Mutating a minibinder against an Actinomycetota transposase

The target is an IS116/IS110/IS902 family transposase from Actinomycetota.

Target sequence: MAESSTTLTELHGIGDLLAAKILTRTAGVGRFRSEAAFASYCGVAPLEVSSGDVKRHRLSRAGDRQLNSALHVMAITQIRHPTPGQAYYQRKRAEGKGHKEALRCLKRRLADVVYRTMLRDRDPSLIAPA

Starting minibinder: DDEDEDEEEDEKELKKLSKYLSPDQYDILKEFYRYARKEVAEAEDPEDKEKLINFFISAFKQLFGTTKEVVKLLKKLVRKLAN

In silico complex, binder last:
């Protein structure tokens, strides 16, 4: 716990409260074998990169909703300021995606960033074997 | 399919905020409010509901609260998630 929320709070849009929520709901990043597993748990699994058979709108309830809402706030914070997330979002909008779709793409990307950050906090030598 | 149906009363409160925001920022606010409404409505535990509402009050204020007047409007808007 020595650095529990230290590097998460370095990410754009994550303050102390959001970091605590993310850590509590994750309950140890080691539970997840991959970025995709964590993204799925957060309910932001990529519908566009999976097979077309899994694009069901009922997946909007998937995952831990507290993690999903934390990523949502993080994403909104980033798109409202000159951050890498804003640039990514704007690129998705320029590609023709609507706001909701662009935001979902960003939330998926942010789930990966959050996952990698928590892994690094646990093991500074980097990515554990999946 | 995600049918984006907001409460019409909520639309009245949302509209009060439109004059304080650019069109793009207002669209972001509307979608965030709609997201928050769905999350609160689908929370089954009353304690989780209340935590979510407080979380969203703080988030809306931090994200969009530029003046005291806007903060008052945001709090009124988000309190509608409670009832």
């Amino acid at each position: 716990m020595a650095e529990s929320s230290t590097t998460l709070t370095e990410l754009h849009g994550i303050g102390d409260l959001l970091a605590a929520k993310i850590l509590t709901r994750t309950a140890g990043v080691g539970r997840f074998r991959s970025e995709a597993a964590f993204a799925s748990y957060c309910g932001v699994a990529p519908l566009e990169v999976s097979s077309g058979d899994v694009k069901r709108h009922r997946l909007s309830r998937a995952g831990d909703r507290q993690l999903n809402s934390a990523l949502h706030v993080m994403a909104i914070t980033q798109i409202r300021h000159p951050t890498p997330g804003q640039a990514y979002y704007q690129r998705k909008r320029a590609e023709g995606k609507g706001h909701k779709e662009a935001l979902r793409c960003l939330k998926r990307r942010l789930a990966d960033v959050v996952y990698r950050t928590m892994l690094r906090d646990r093991d500074p030598s980097l990515i554990a074997p999946a | 399919d995600d049918e984006d149906e907001d409460e019409e009363e909520d639309e009245k409160e949302l509209k009060k905020l439109s004059k304080y925001l650019s069109p793009d920022q207002y669209d972001i606010l509307k979608e965030f409010y709609r997201y928050a409404r769905k999350e609160v409505a689908e929370a089954e535990d009353p304690e989780d509901k209340e935590k979510l509402i407080n979380f969203f009050i703080s988030a809306f204020k931090q994200l969009f609260g530029t003046t005291k007047e806007v903060v008052k409007l945001l709090k009124k808007l988000v309190r509608k998630l409670a009832n």

Every structure and outcome here is a computational prediction, and none comes from an assay.

The first variant, E31D + L63N, is predicted to boost binding. On binder helix 2, the shorter Asp31 stays against target His99 and Lys100 and gains a salt bridge to the lysine. On helix 3, Asn63 keeps leucine's contacts with target Ile76 and Thr77 and its backbone hydrogen bond to Arg80, while its amide adds a hydrogen bond to Thr77. Either gain may offset the lost salt bridge between binder Glu42 and target Arg61. This becomes the baseline.

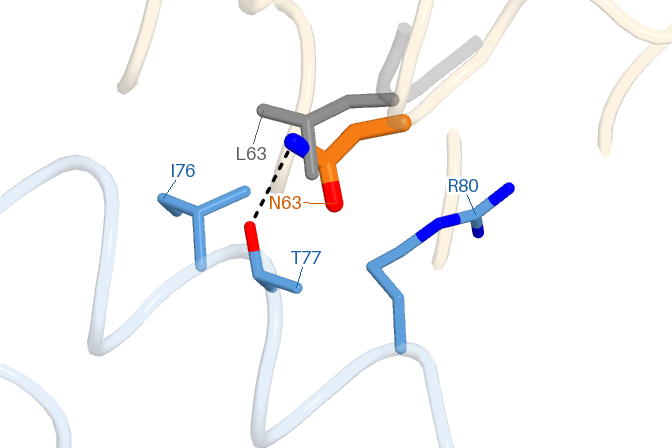
L63N beside target Ile76, Thr77 and Arg80, with the old side chain gray, the new one orange and target residues blue. Each close-up shows one of several predicted models, with close polar atoms joined by dashes; only those that persist from model to model count as bonds in the text.

With D31F + F55Y, predicted affinity falls sharply, and the binder cannot be placed reliably. Phenylalanine cannot make Asp31's salt bridge. Binder Phe55 nestles among target Leu18, Lys21, Ser69 and Val73, where an added hydroxyl may not fit. The baseline stands.

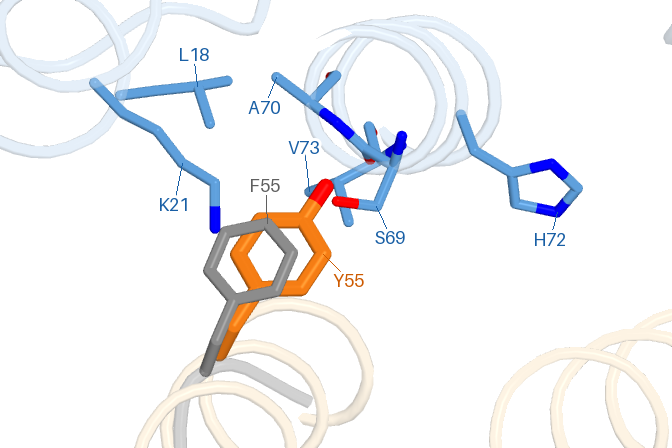
F55Y overlaid on the earlier pose, near target Leu18, Lys21, Ser69 and Val73.

Q25L + D31N is predicted to diminish binding greatly, and the binder shifts position. Leu25, on helix 2, still touches target Arg80 but lacks glutamine's hydrogen bond to it. Asn31 keeps target His99 and loses Lys100 altogether. Since asparagine is close to aspartate in shape, the charge probably holds that contact.

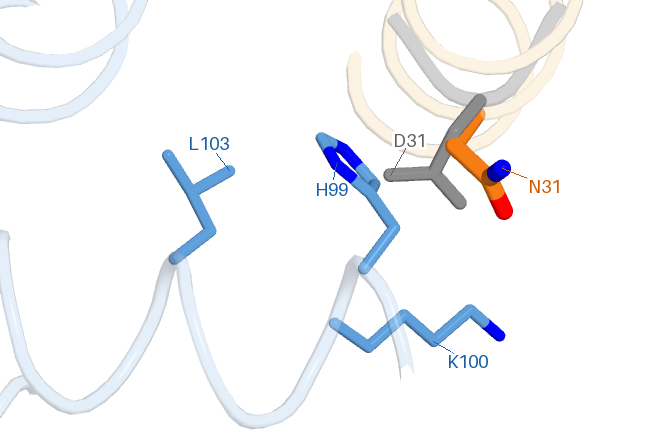
D31N with target His99, Lys100 and Leu103.

For K38R + E39N, predicted affinity falls. Neither lysine nor arginine at binder position 38 steadily engages the target. Its helix 2 neighbor, position 39, trades a salt bridge with target Arg65 for a neutral hydrogen bond, the likelier cost, even though binder Glu42 now pairs with that arginine.

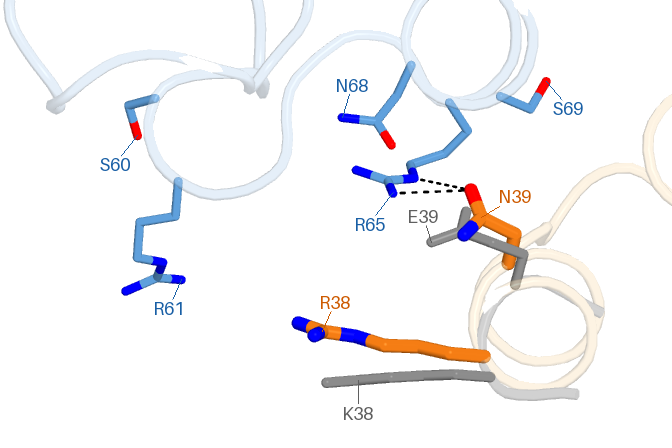
K38R + E39N near target Arg61, Arg65 and Ser69.

N63D + F64L brings a steep fall in predicted affinity and leaves no trustworthy model of the complex. Aspartate puts a charge beside target Ile76 and cannot donate a side-chain hydrogen bond as Asn63 can. Leucine removes the broad ring that binder Phe64 lays against target Ile76 and Arg80. Either could be responsible.

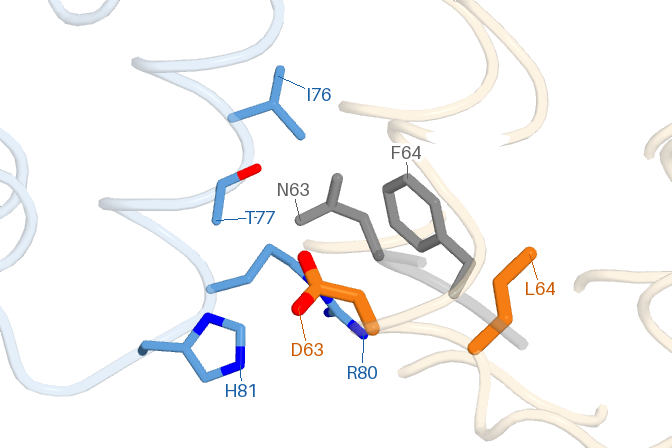
N63D + F64L overlaid on the earlier pose, by target Ile76, Thr77, Arg80 and His81.

I28F + Y35P is also predicted to diminish binding severely, with the binder's placement uncertain. In the baseline, Ile28 touches target Ile79 and His99, where a ring may be too bulky. Tyr35 rests on target Ser69 and His72 and hydrogen-bonds to Asn68 and the Ser69 backbone. Proline cannot reproduce that and probably distorts helix 2.

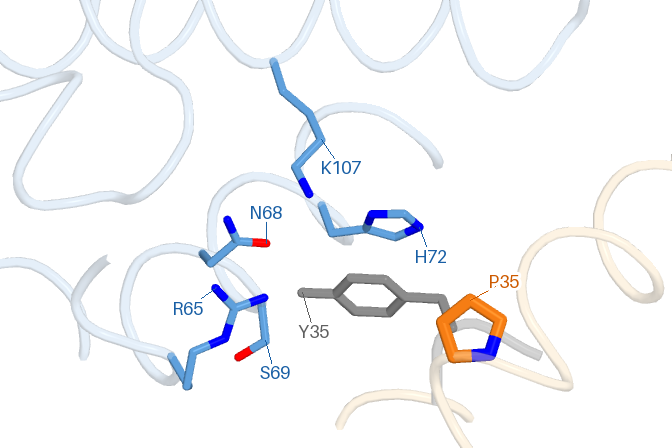
Y35P overlaid on the earlier pose, facing target Asn68, Ser69 and His72.

Predicted affinity falls a long way with E39D + F64Y. Asp39 preserves the salt bridge to target Arg65 and adds a hydrogen bond to Ser69, so its contacts do not explain the fall. Tyr64 keeps target Arg80 but loses Ile76, which suggests that this nonpolar contact matters, although the mutations are not separated.

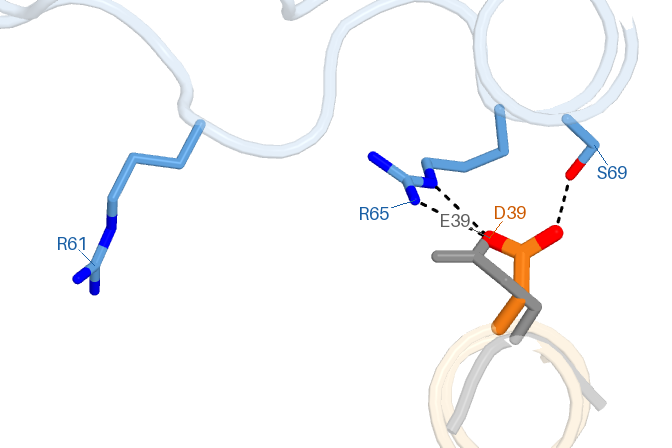
E39D with target Arg61, Arg65 and Ser69.

Y35F + N63L is predicted to diminish binding. Phe35 still lies against target Ser69 and His72, but without the hydroxyl, the hydrogen bonds to Asn68 and Ser69 disappear. Restoring Leu63 gives up the hydrogen bond to target Thr77. Much of the packing survives, pointing to the polar contacts as the loss.

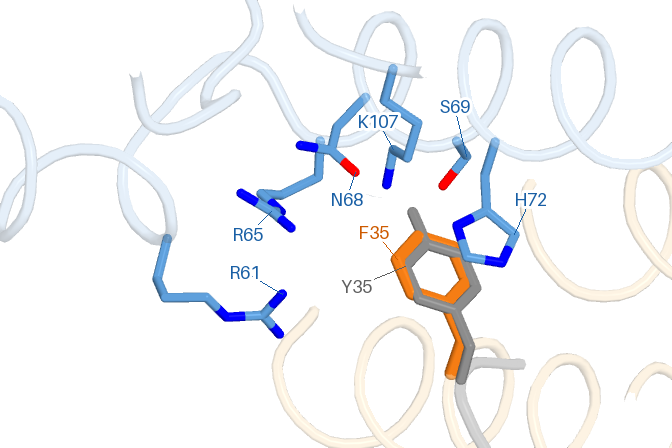
Y35F beside target Asn68, Ser69 and His72.

With F32Y + A59L, predicted affinity falls steeply, and no dependable binding mode emerges. Binder Phe32, on helix 2, sits against target His72, Val73 and Ile76, and Ala59 meets the same valine from helix 3. Both mutations add bulk, so crowding around Val73 is a plausible cause.

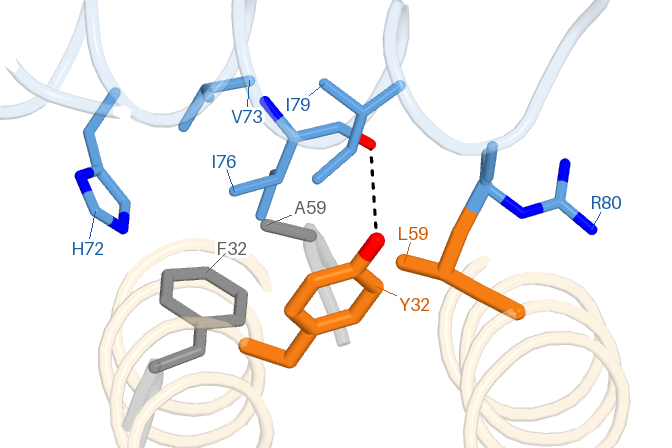
F32Y + A59L near target His72, Val73 and Ile76.

E39R + N63K is predicted to diminish binding drastically, leaving the complex ill defined. Arginine replaces the acidic partner of target Arg65, and lysine brings another positive charge close to target Arg80. Repulsion at either site could account for this.

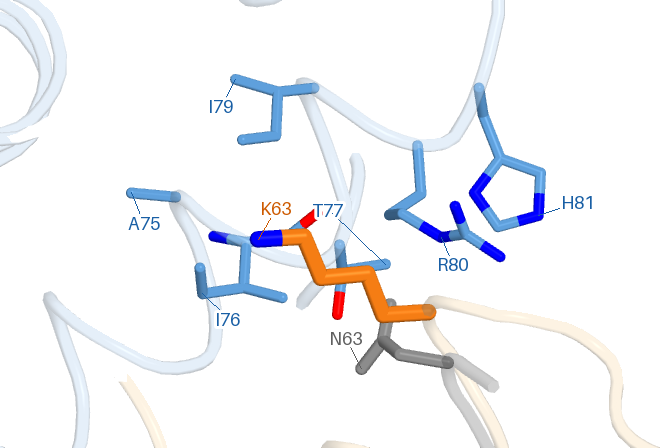
N63K overlaid on the earlier pose, near target Ile76, Thr77 and Arg80.

For E39R + F55T, predicted affinity again falls sharply, without a reliable placement. Besides the charge reversal opposite target Arg65, the small, polar threonine is unlikely to fill the space Phe55 occupies between target Leu18 and Val73. The baseline remains E31D + L63N.

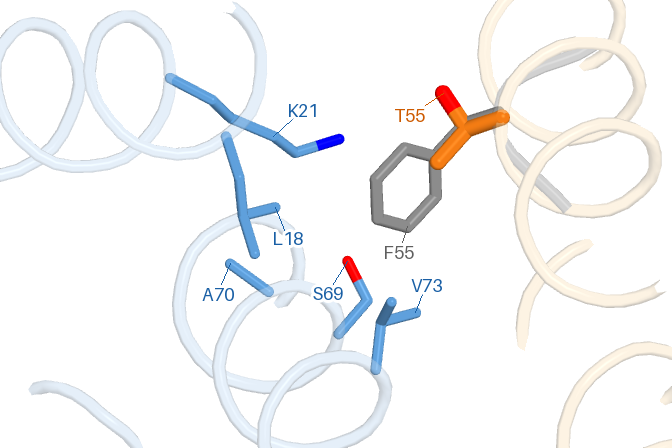
F55T overlaid on the earlier pose, among target Leu18, Lys21, Ser69 and Val73.

With Q25H + D27L, predicted affinity rises. His25 retains glutamine's hydrogen bond and packing with target Arg80. Asp27, on helix 2, has no steady partner, whereas leucine there reaches target His99. That added nonpolar contact may be the benefit, though histidine could contribute too, and binder Ile28 loses touch with target Ile79. Both mutations join the baseline.

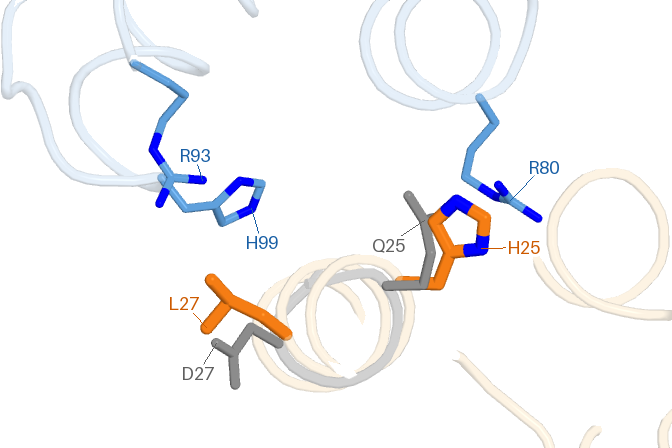
Q25H + D27L with target Arg80, Arg93 and His99.

F56L + N63M is predicted to diminish binding considerably. Binder Phe56, on helix 3, only grazes target Ser69, and leucine makes no lasting contact. Met63 touches target Val73 and Ile76 and keeps the backbone bond to Arg80, but loses Thr77. The binder's His25 also loses its hydrogen bond to Arg80, and its Phe64 leaves Ile76, suggesting a wider disturbance.

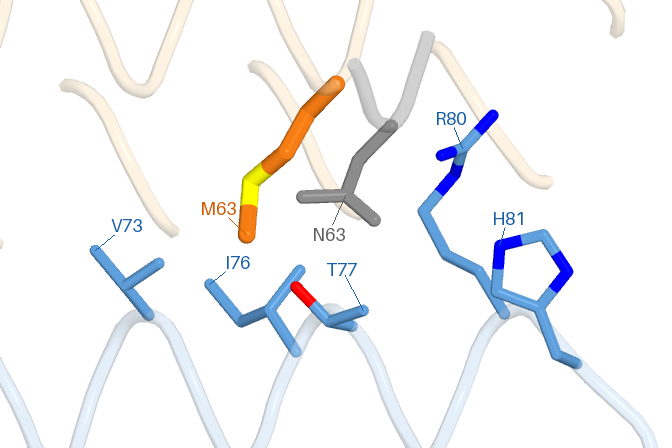
N63M beside target Val73, Ile76, Thr77 and Arg80.

When Y35F + N63L is made on the new baseline, predicted affinity falls sharply. The hydrogen bonds to target Asn68, Ser69 and Thr77 vanish as before, and binder Phe64 also loses target Ile76. New contacts from binder Ile28 to target Ile76 and Ile79, and a salt bridge from Glu42 to Arg65, evidently do not compensate.

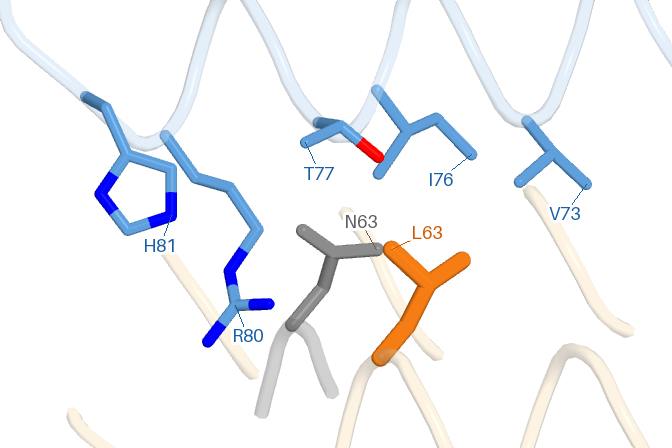
N63L with target Ile76, Thr77 and Arg80.

H25F + E39S is predicted to diminish binding greatly. Phe25 lies against target Arg80 but, like leucine earlier, cannot hydrogen-bond to it through its side chain. The short, uncharged Ser39 scarcely reaches target Arg65. Losing polar partners for both arginines is the likely cost.

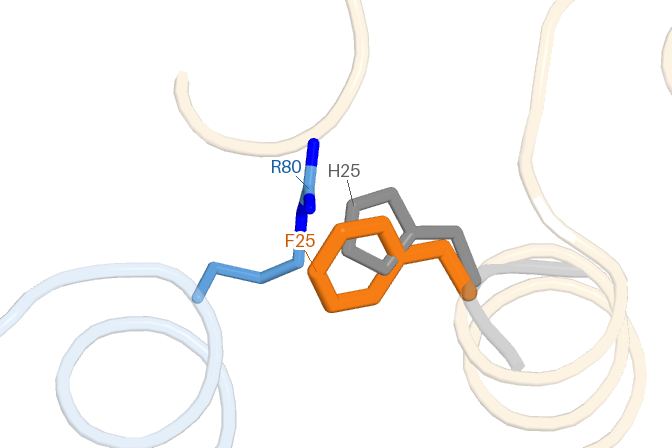
H25F next to target Arg80.

With D1Y + Y35S, predicted affinity falls far below the baseline. Binder position 1, in the terminal loop, makes no stable target contact as either residue. Ser35 only brushes target Ser69 and His72 and lacks tyrosine's hydrogen bonds, while binder Glu39 loses its salt bridge to target Arg65. Position 35 is therefore the more probable cause.

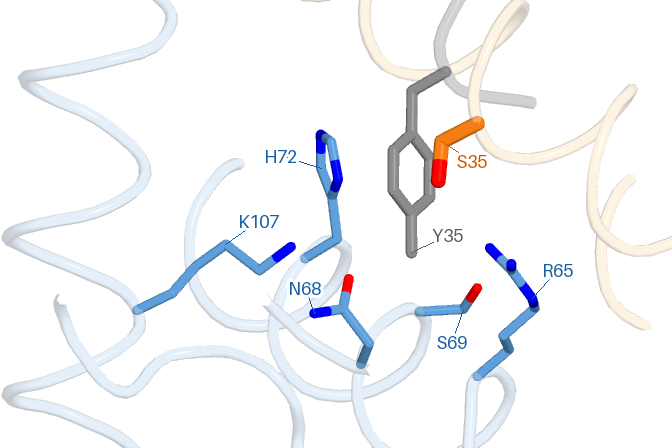
Y35S facing target Asn68, Ser69 and His72.

The best design carries Q25H + D27L + E31D + L63N. Its predicted affinity is far above that of the starting minibinder, and its interface is modeled with confidence. In this model, binder Asp31 hydrogen-bonds to target His99 and touches Lys100, without the earlier salt bridge.

Final minibinder: DDEDEDEEEDEKELKKLSKYLSPDHYLILKDFYRYARKEVAEAEDPEDKEKLINFFISAFKQNFGTTKEVVKLLKKLVRKLAN

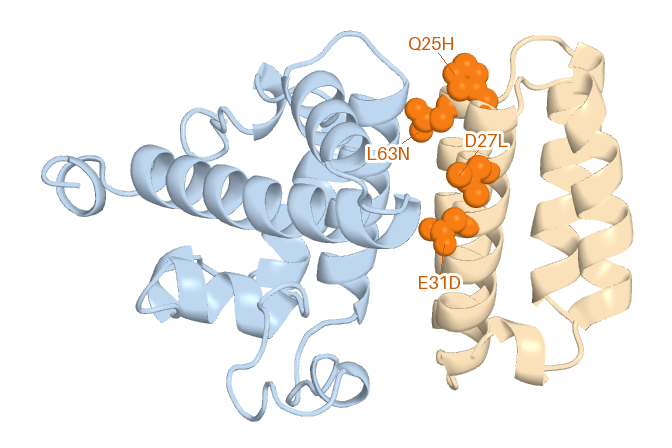
The final complex, with the target pale blue, the binder pale orange and side chains that differ from the start as orange spheres.

The predictions favor a snug nonpolar center with specific polar partners around it, though paired mutations make each position's role an inference. Binder Phe32, Phe55, Ala59 and Phe64 cover target Leu18, Val73 and Ile76, while Leu27 and Ile28 meet His99. Position 35 suits tyrosine, with its ring against target His72 and its hydroxyl available to Asn68 and Ser69. Position 63 suits a small neutral amide that can hydrogen-bond to target Thr77, and position 25 a polar partner for Arg80, such as histidine. Acidic side chains are favored at 31, beside target His99 and Lys100, and at 39, opposite Arg65.

The models argue against resizing the central side chains or adding hydroxyls to their rings, placing proline in helix 2, putting positive charge at 39 or either charge at 63, and trading hydrogen-bonding side chains for purely nonpolar ones.